A phenylalanine in a loop stands out at this site, which also takes in an alanine-rich helix and aliphatic side chains on strands. The target is a DUF2922 domain-containing protein from Aerococcaceae, possibly just one domain of it.

Target sequence: MQETLNLELLFKTEEGKTKKVTIKEPKEDVSSEVAQAALAAIVGADIFFNEDGLDPYAQATGARYVRRAVQDIYQVQA

Starting antibody Fv: VH: QVQLVQSGAEVKKPGASVKVSCKASGYSFLLFPMHWVRQAPGQGLEWMGYIIIAKGAAKYNEKFRGKATMTSDTSASTAYMELSSLRSDDTAVYYCARDSLSPFSMGYWGQGTTVTVSS VL: DIVMTQSPSTLSASVGDRVTITCKASQDISNKLAWYQQKPGKAPKLLISDATSLESGVPSRFSGSGSGTEFTLTISSLQPDDFATYFCQQYDKSPSTFGQGTKLEIK

This is the structural model for those sequences.
């Protein structure tokens, strides 16, 4: 069985669009405190320069781990 | 434990360029922006800008726009800053730094990279 | 750009003294001020964020106060390890700017 683990950071733009940043194979467990700080840093960095970005992240909506597992029932042998 | 390890000291001639690296460990590199700060000999600290690793987008203090280029390699957990068209007044220690839990205060610093520009 | 002015530029003190370093901003920066300690040949170390919040691992003899345009860093009883240069930083408005530094020397 193959498993992959991703960490997803979730945002909304000022226009209300949902945006996602995916961290593949995250190296360490991220606590709620660290996740909240990271989301705040990314949103704040977009706002800090008071620039009109093409894709500004106006609001963080969360962070989550997403695990995907694949179990092959049958594989054709080479 | 968060650690930022920078490339070694550089000696350059006027007109050259230099690329300073900052390898991050102890956290997921995309989570936080990376700041760059310089300190000329015997002087205070100057904030140069940051790169939002998660977006691959750099924002610059206008004083350094056109002088500094900030990039990253997420597969290597490494941030870079390139200084172009070096002049003697670019001689300084250059630090990378990561946000603390209070955004834009810098809780973790690299050891610094001394860049010396002399003829 | 917001100018951060520290006073004094140099402070001579003895172990056990109470010292206060002041940082004034040219504009209101709310509570978006940090204090750093830097020893020769070393990177700055964050002491205090958001004007008053003591960073993890920083001795409780360090404290910060103020808001708006005037801020202070207080060391209640100096230890030998505290002789260093101290910088304030505002991060309310771009570009982020630092004070010129206060060198704390042994008397």
């Amino acid at each position: 069985m193959q498993e992959t683990l991703n960490l997803e950071l979730l945002f909304k733009t000022e226009e209300g669009k949902t945006k996602k940043v995916t961290i593949k194979e995250p190296k360490e467990d991220v606590s709620s405190e660290v996740a909240q700080a990271a989301l705040a840093a990314i949103v704040g960095a977009d706002i800090f320069f008071n620039e009109d970005g093409l894709d500004p992240y106006a609001q963080a909506t969360g962070a989550r781990y997403v695990r995907r597992a694949v179990q092959d029932i049958y594989q054709v042998q080479a | 434990q968060v650690q930022l390890v920078q490339s070694g000291a550089e000696v350059k001639k006027p007109g050259a360029s230099v690329k300073v690296s900052c390898k991050a460990s102890g956290y997921s590199f995309l989570l936080f922006p990376m700041h760059w700060v310089r300190q000329a000999p015997g002087q205070g600290l100057e904030w140069m800008g940051y790169i939002i690793i998660a977006k691959g987008a750099a924002k610059y203090n206008e004083k350094f726009r056109g002088k500094a280029t900030m990039t990253s390699d997420t597969s290597a957990s490494t941030a870079y800053m390139e200084l172009s068209s070096l002049r003697s007044d670019d001689t300084a220690v250059y630090y990378c730094a990561r946000d603390s839990l209070s955004p834009f205060s810098m809780g973790y610093w690299g050891q610094g990279t001394t860049v010396t520009v002399s003829s | 750009d917001i100018v951060m002015t520290q006073s004094p530029s140099t402070l001579s003190a003895s172990v056990g003294d109470r010292v206060t370093i002041t940082c004034k901003a040219s504009q209101d920066i709310s509570n978006k001020l940090a204090w750093y300690q830097q020893k020769p040949g070393k990177a700055p170390k964050l002491l205090i964020s958001d004007a008053t919040s003591l960073e993890s691992g920083v001795p409780s003899r360090f404290s910060g106060s103020g808001s708006g345009t005037e801020f202070t860093l207080t060391i209640s009883s100096l230890q030998p390890d505290d002789f260093a240069t101290y910088f304030c930083q505002q991060y309310d408005k771009s570009p982020s700017t630092f004070g010129q530094g206060t060198k704390l020397e042994i008397k």

All structures and binding changes here are computed, not measured in a laboratory. Numbering is sequential along each chain, with H: and L: marking the binder's heavy and light chains; target residues have no prefix.

Does H:L31H improve complementarity with the target? No, predicted binding worsens greatly. In CDR-H1, H:Leu31 rests against Leu9, Ile23 and Ala38. A polar imidazole probably suits this hydrophobic patch poorly, though the mutant cannot be placed reliably enough to tell.

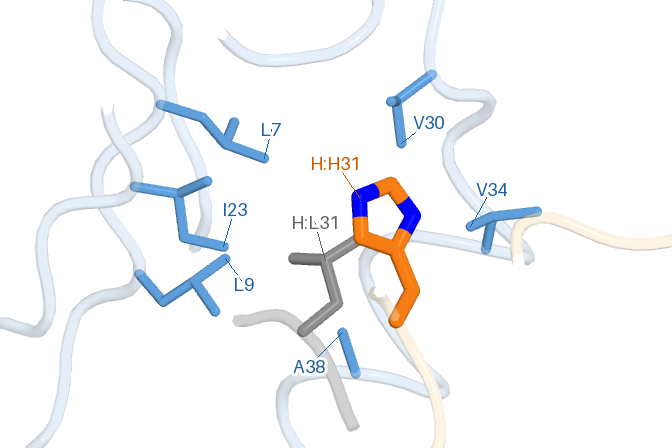
H:L31H is shown with the old side chain gray, the new one orange and target residues, including Leu9, Ile23 and Ala38, blue. These views use one predicted model apiece and draw its polar contacts as dashes; the text goes by what most predictions agree on, which may be fewer bonds.

Does H:P33G + H:P103F + H:F104Y strengthen the binder's hold? No, binding is predicted to weaken. Originally, H:Pro33 in CDR-H1 touches Ala41, while in CDR-H3, H:Pro103 covers Ala40 and Ala41, and H:Phe104 meets Gly44, Ala45 and Phe48. Larger rings may crowd the helix, but the mutant's placement is uncertain and no single substitution can be blamed.

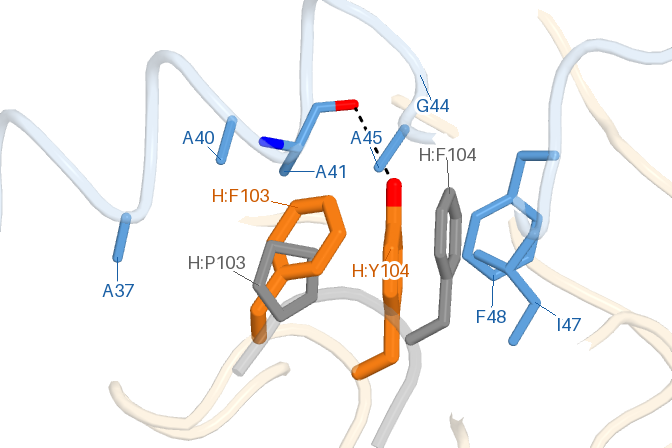
H:F104Y and H:P103F appear with Ala40, Ala41, Gly44, Ala45 and Phe48.

Does H:S28Y + H:P33N + H:K55L disrupt association with the target? No, predicted association is strongly promoted, and this mutant becomes the working design. In CDR-H1, H:Ser28 touches only Ile23, whereas tyrosine reaches Pro26, Lys27 and Val30 and hydrogen-bonds to the Lys27 backbone. H:Asn33 only grazes Ala41. In CDR-H2, H:Leu55 gives up lysine's salt bridge to Asp46, keeps Tyr57 and adds Val21. Meanwhile, H:Leu31 trades Leu9 and Ile23 for Val34. The new packing plausibly outweighs the lost charge pair, but the substitutions share the credit.

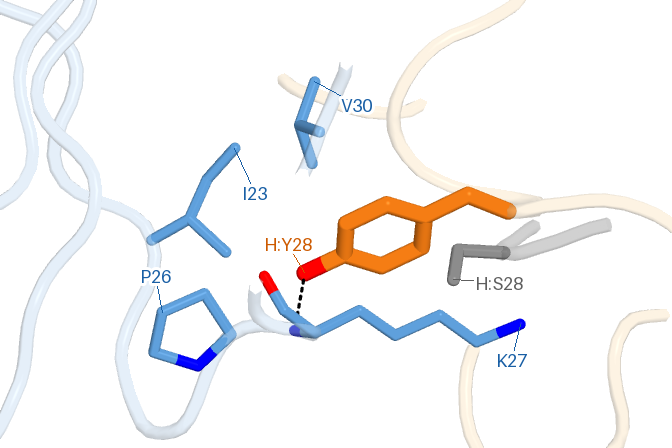
H:S28Y appears with Ile23, Pro26, Lys27 and Val30, the old binder overlaid on the new pose.

Does H:F104R improve the fit at the interface? Yes, modelled binding improves, and the substitution is kept. The phenylalanine lies against Ala41, Gly44 and Ala45; arginine instead hydrogen-bonds to the backbones of Ala41 and Val43. Carbonyls near a helix end may suit its guanidinium group. H:Asn33 also gains a bond to the Ala41 backbone, and H:Ile52 picks up Ile42 and Ile47.

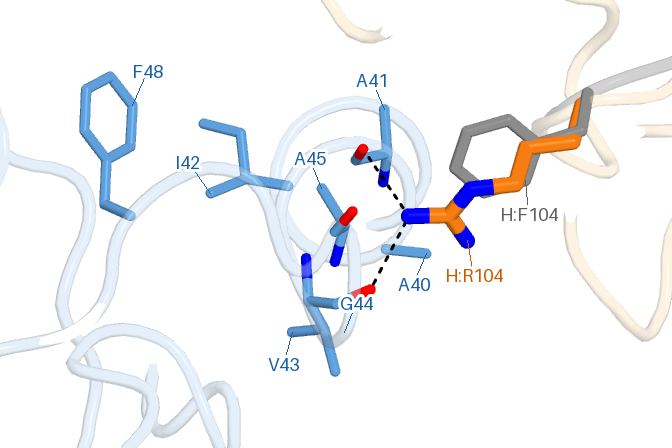
H:F104R is shown beside Ala41, Val43, Gly44 and Ala45.

Does H:Y28T tighten the hold on the target? No, predicted binding gets weaker. Tyrosine contacts Lys27 and Val30 and bonds to the Lys27 backbone, while threonine merely brushes them and Ile23. It retains a hydroxyl but apparently lacks the reach.

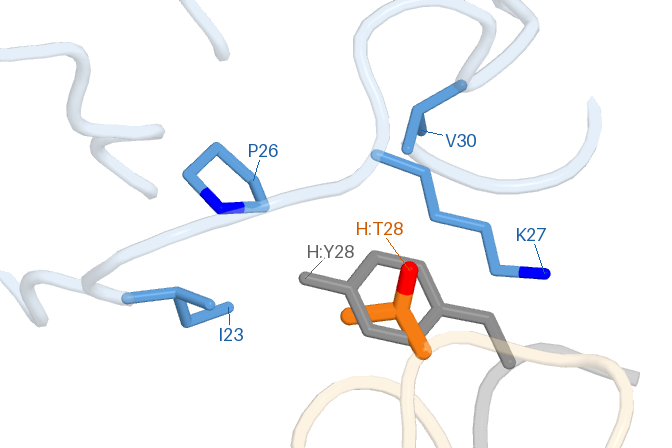
H:Y28T appears with Ile23, Pro26, Lys27 and Val30.

Does H:L31D disrupt association? Yes, the predicted disruption is severe. In the working design, H:Leu31 nestles among Leu7, Val30, Val34 and Ala38. The mutant has no dependable pose, but burying a carboxylate among these nonpolar groups would probably be costly.

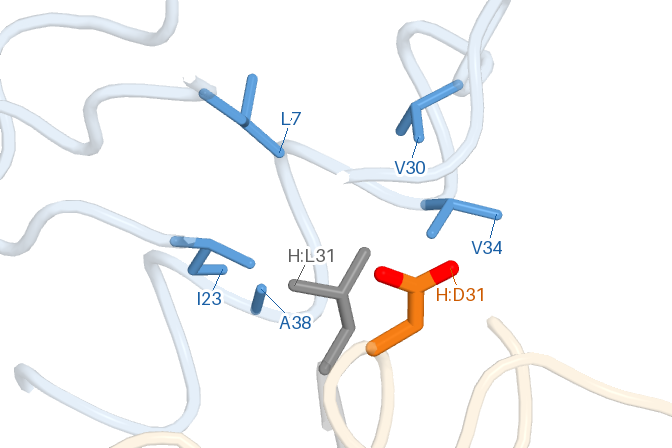
H:L31D is drawn among Leu7, Val30, Val34 and Ala38.

Does H:Y28D + H:A54R + H:P103I improve complementarity? No, computed binding is much worse. H:Asp28 still touches Lys27 but loses Val30 and the backbone bond. In CDR-H2, H:Arg54 reaches Ile23 where alanine has no stable partner. H:Ile103 keeps Ala37 but loses proline's contacts with Ala40 and Ala41. Thinner packing in two places may explain the combined result.

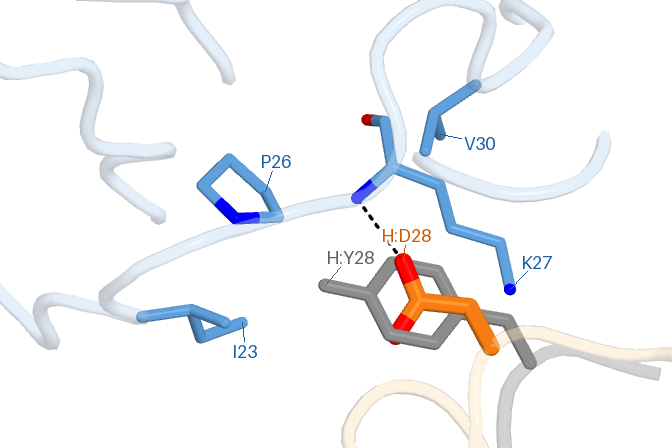
H:Y28D appears with Ile23, Pro26, Lys27 and Val30.

Does H:L31V strengthen the binder's grip? No, binding is expected to weaken. Leucine's packing against Leu7, Val30, Val34 and Ala38 gives way to glancing contact with Ile23, Val34 and Ala38. Valine is nonpolar but shorter, suggesting that this patch needs length as well as hydrophobicity.

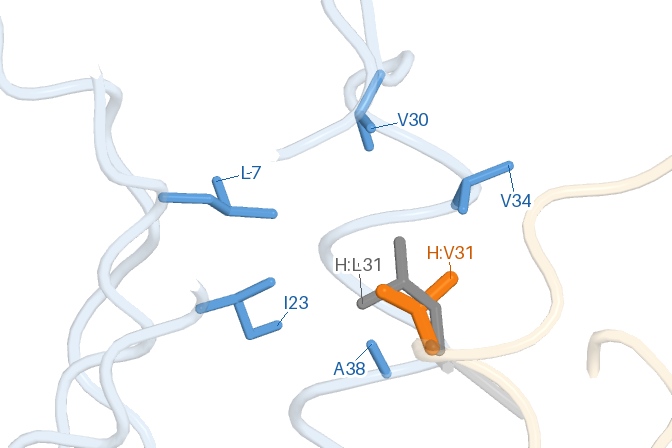
H:L31V is drawn among Leu7, Ile23, Val30, Val34 and Ala38.

Does H:Y50E disturb association with the target? No, predicted association is essentially unaffected, and the working design stays as it is. In CDR-H2, H:Tyr50 only skims Ala45 and Ile47, and glutamate makes no lasting contact. There seems to be little to lose here.

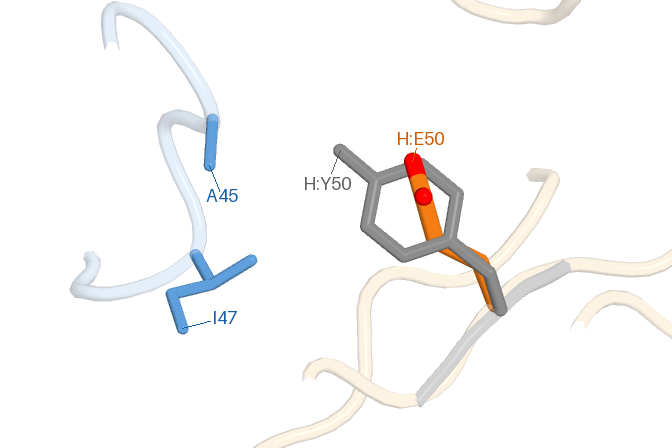
H:Y50E is shown with Ala45 and Ile47.

Does H:Y50F + H:L101I + H:P103Q make the surfaces fit better? No, modelled binding worsens. H:Phe50 settles onto Ala45, and H:Ile101 in CDR-H3 keeps leucine's contact with Glu33. H:Gln103 retains Ala40 and Ala41 but loses Ala37. Replacing rigid proline with a flexible polar residue could hurt, although its effect is not isolated.

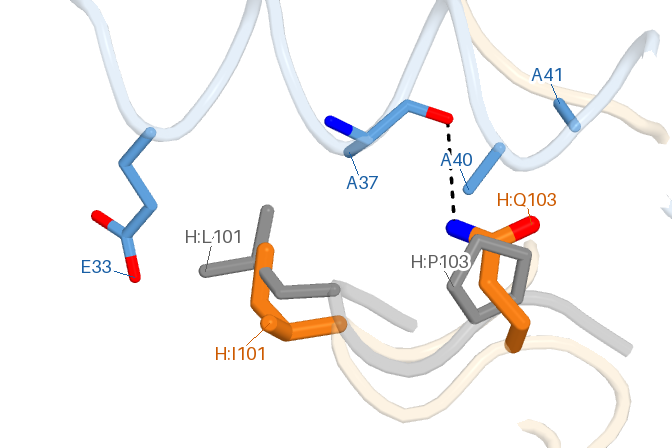
H:P103Q and H:L101I appear with Glu33, Ala37, Ala40 and Ala41.

Does H:Y28F + H:K59R + H:R104I strengthen the hold? No, predicted binding gets far weaker. The binder shifts, with H:Phe28 against Ile23, Pro26 and Val30, H:Arg59 in CDR-H2 against Phe49, and H:Ile104 against Phe48. Each position loses hydrogen bonding to the target backbone: H:Tyr28 to Lys27, H:Lys59 to Ala45, and H:Arg104 to Ala41 and Val43. Together, those bonds may help set the binder's orientation.

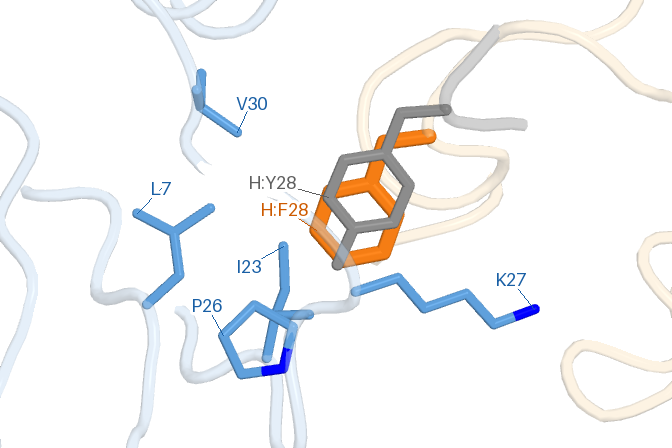
H:Y28F is shown with Ile23, Pro26, Lys27 and Val30.

Does H:L55K + H:D99N + L:D92Y disrupt association? Yes, modelled association suffers badly, and the binder adopts a different pose. H:Leu55 sits among Val21, Ile42, Phe48 and Tyr57; lysine instead touches Gly44 and forms salt bridges with Asp46 and Asp55. In CDR-H3, H:Asn99 swaps aspartate's faint contact with Ala41 for a hydrogen bond to Gln59. Neither L:Asp92 nor L:Tyr92, in CDR-L3, steadily engages the target. The new polar contacts apparently cannot replace the hydrophobic cluster, though all three substitutions may contribute.

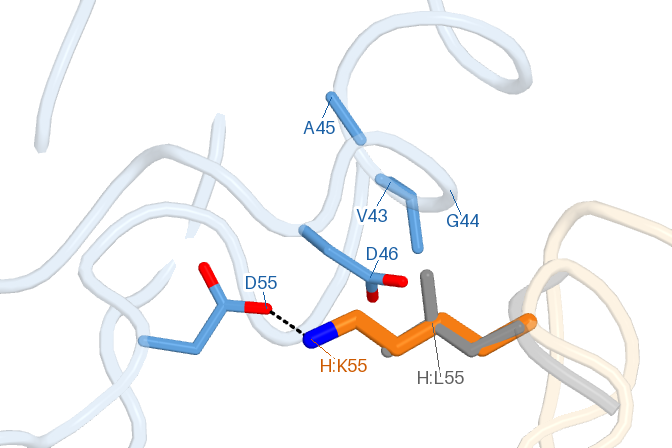
H:L55K appears with Gly44, Asp46 and Asp55, the old binder overlaid on the new pose.

Does H:A58V improve complementarity? No, predicted binding is about the same, and the substitution is not kept. Alanine and valine both just graze Ile47 from CDR-H2, so the added bulk finds no new partner. H:Lys59 loses its bond to the Ala45 backbone without evident cost.

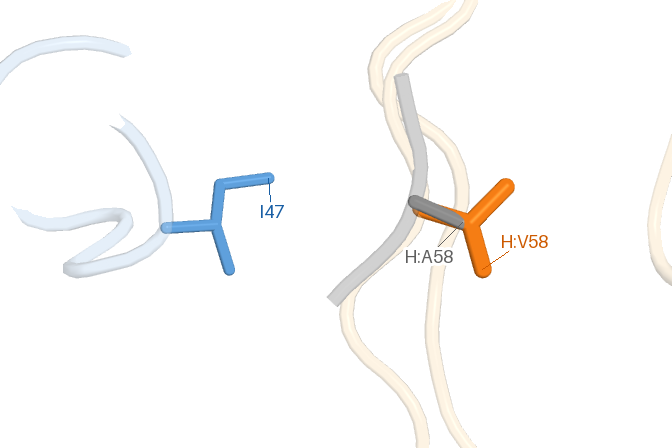
H:A58V is drawn beside Ile47.

Does H:A54L strengthen how the binder holds the target? Yes, computed binding strengthens, and this mutant becomes the working design. Where alanine makes no stable contact, leucine reaches the strand residues Val21 and Ile23. Covering this nonpolar surface probably outweighs the loss of the bond from H:Asn33 to Ala41. H:Ile52 also exchanges Ile42 and Ile47 for Phe48.

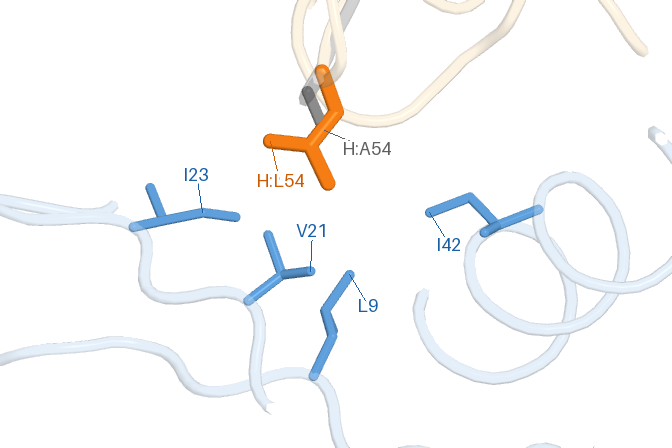
H:A54L appears with Leu9, Val21, Ile23 and Ile42.

Does H:I52M interfere with association? No, predicted association hardly changes, and isoleucine stays. At this CDR-H2 position, methionine keeps Phe48 and adds Ile42, while H:Lys59 gains a bond to the Asp46 backbone. The contacts do not explain why these additions bring no benefit.

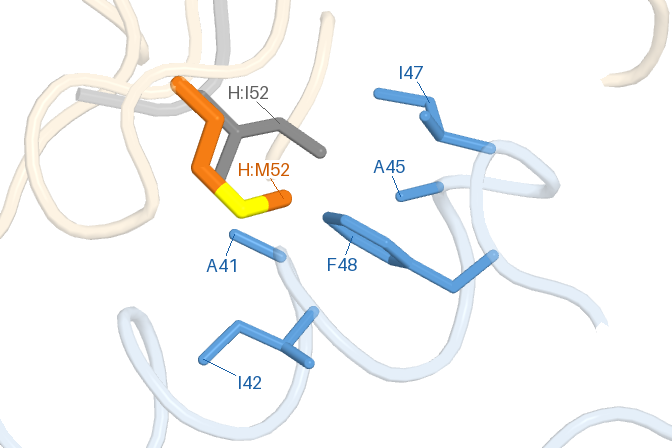
H:I52M is shown with Ile42, Ile47 and Phe48.

Does H:L55W improve the fit against the target? No, binding is predicted to worsen. Tryptophan touches the same Val21, Ile42, Phe48 and Tyr57 as leucine. However, H:Leu54 loses Val21, H:Ala57 loses Phe48 and H:Lys59 loses its bond to Ala45, suggesting that the bulky indole displaces its neighbors.

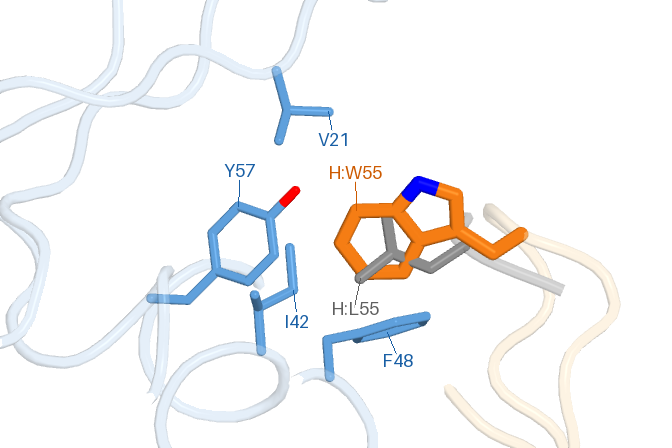
H:L55W is drawn among Val21, Ile42, Phe48 and Tyr57.

Does H:L30I give a firmer hold? No, modelled binding stays roughly where it was, and leucine is retained. Both isomers rest on Ile23 from CDR-H1 and seem interchangeable there, even though H:Tyr28 gains contact with Pro26 in the mutant.

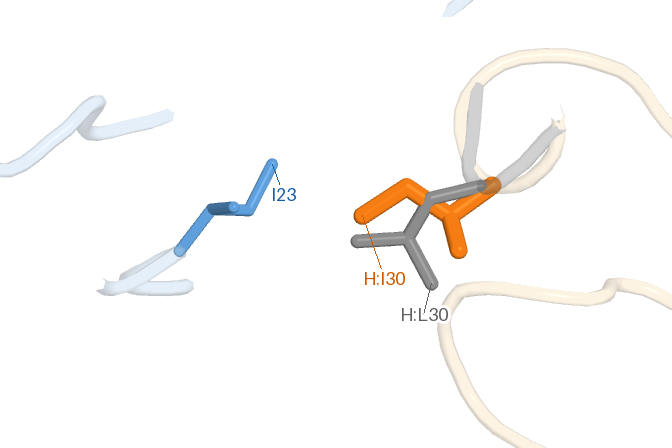
H:L30I appears beside Ile23.

The best design overall carries H:S28Y + H:P33N + H:A54L + H:K55L + H:F104R. It is predicted to bind far better than the starting antibody, with a confidently modelled interface.

Final sequence: VH: QVQLVQSGAEVKKPGASVKVSCKASGYYFLLFNMHWVRQAPGQGLEWMGYIIILLGAAKYNEKFRGKATMTSDTSASTAYMELSSLRSDDTAVYYCARDSLSPRSMGYWGQGTTVTVSS VL: DIVMTQSPSTLSASVGDRVTITCKASQDISNKLAWYQQKPGKAPKLLISDATSLESGVPSRFSGSGSGTEFTLTISSLQPDDFATYFCQQYDKSPSTFGQGTKLEIK

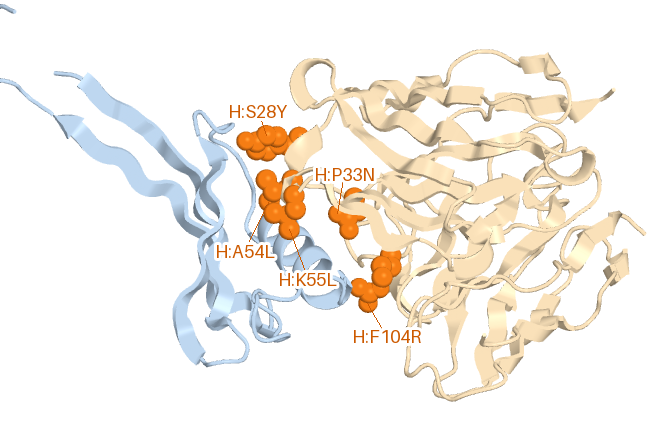
The final complex shows the target in pale blue, the binder in pale orange and the side chains that differ from the start as orange spheres.

The predictions favor a largely hydrophobic heavy-chain surface, supported by hydrogen bonds to the target backbone. In CDR-H1, that means H:Tyr28 reaching Lys27 and Val30, an aliphatic residue at H:30 for Ile23, and H:Leu31 against Val30, Val34 and Ala38. In CDR-H2, leucines at H:54 and H:55 cover Val21, Ile23, Ile42, Phe48 and Tyr57. In CDR-H3, compact H:Pro103 lies along the helical alanines, and arginine is preferred to phenylalanine at H:104, although its backbone bonds are not among the final contacts. H:50, H:52 and H:58 tolerate the single substitutions tried.

The predictions argue against polar or charged residues at H:31, shorter side chains at H:28 or H:31, and tryptophan's bulk at H:55. Less certainly, since the evidence comes from combined substitutions, they also discourage replacing H:Pro103 or trading the packing of H:Leu55 for salt bridges.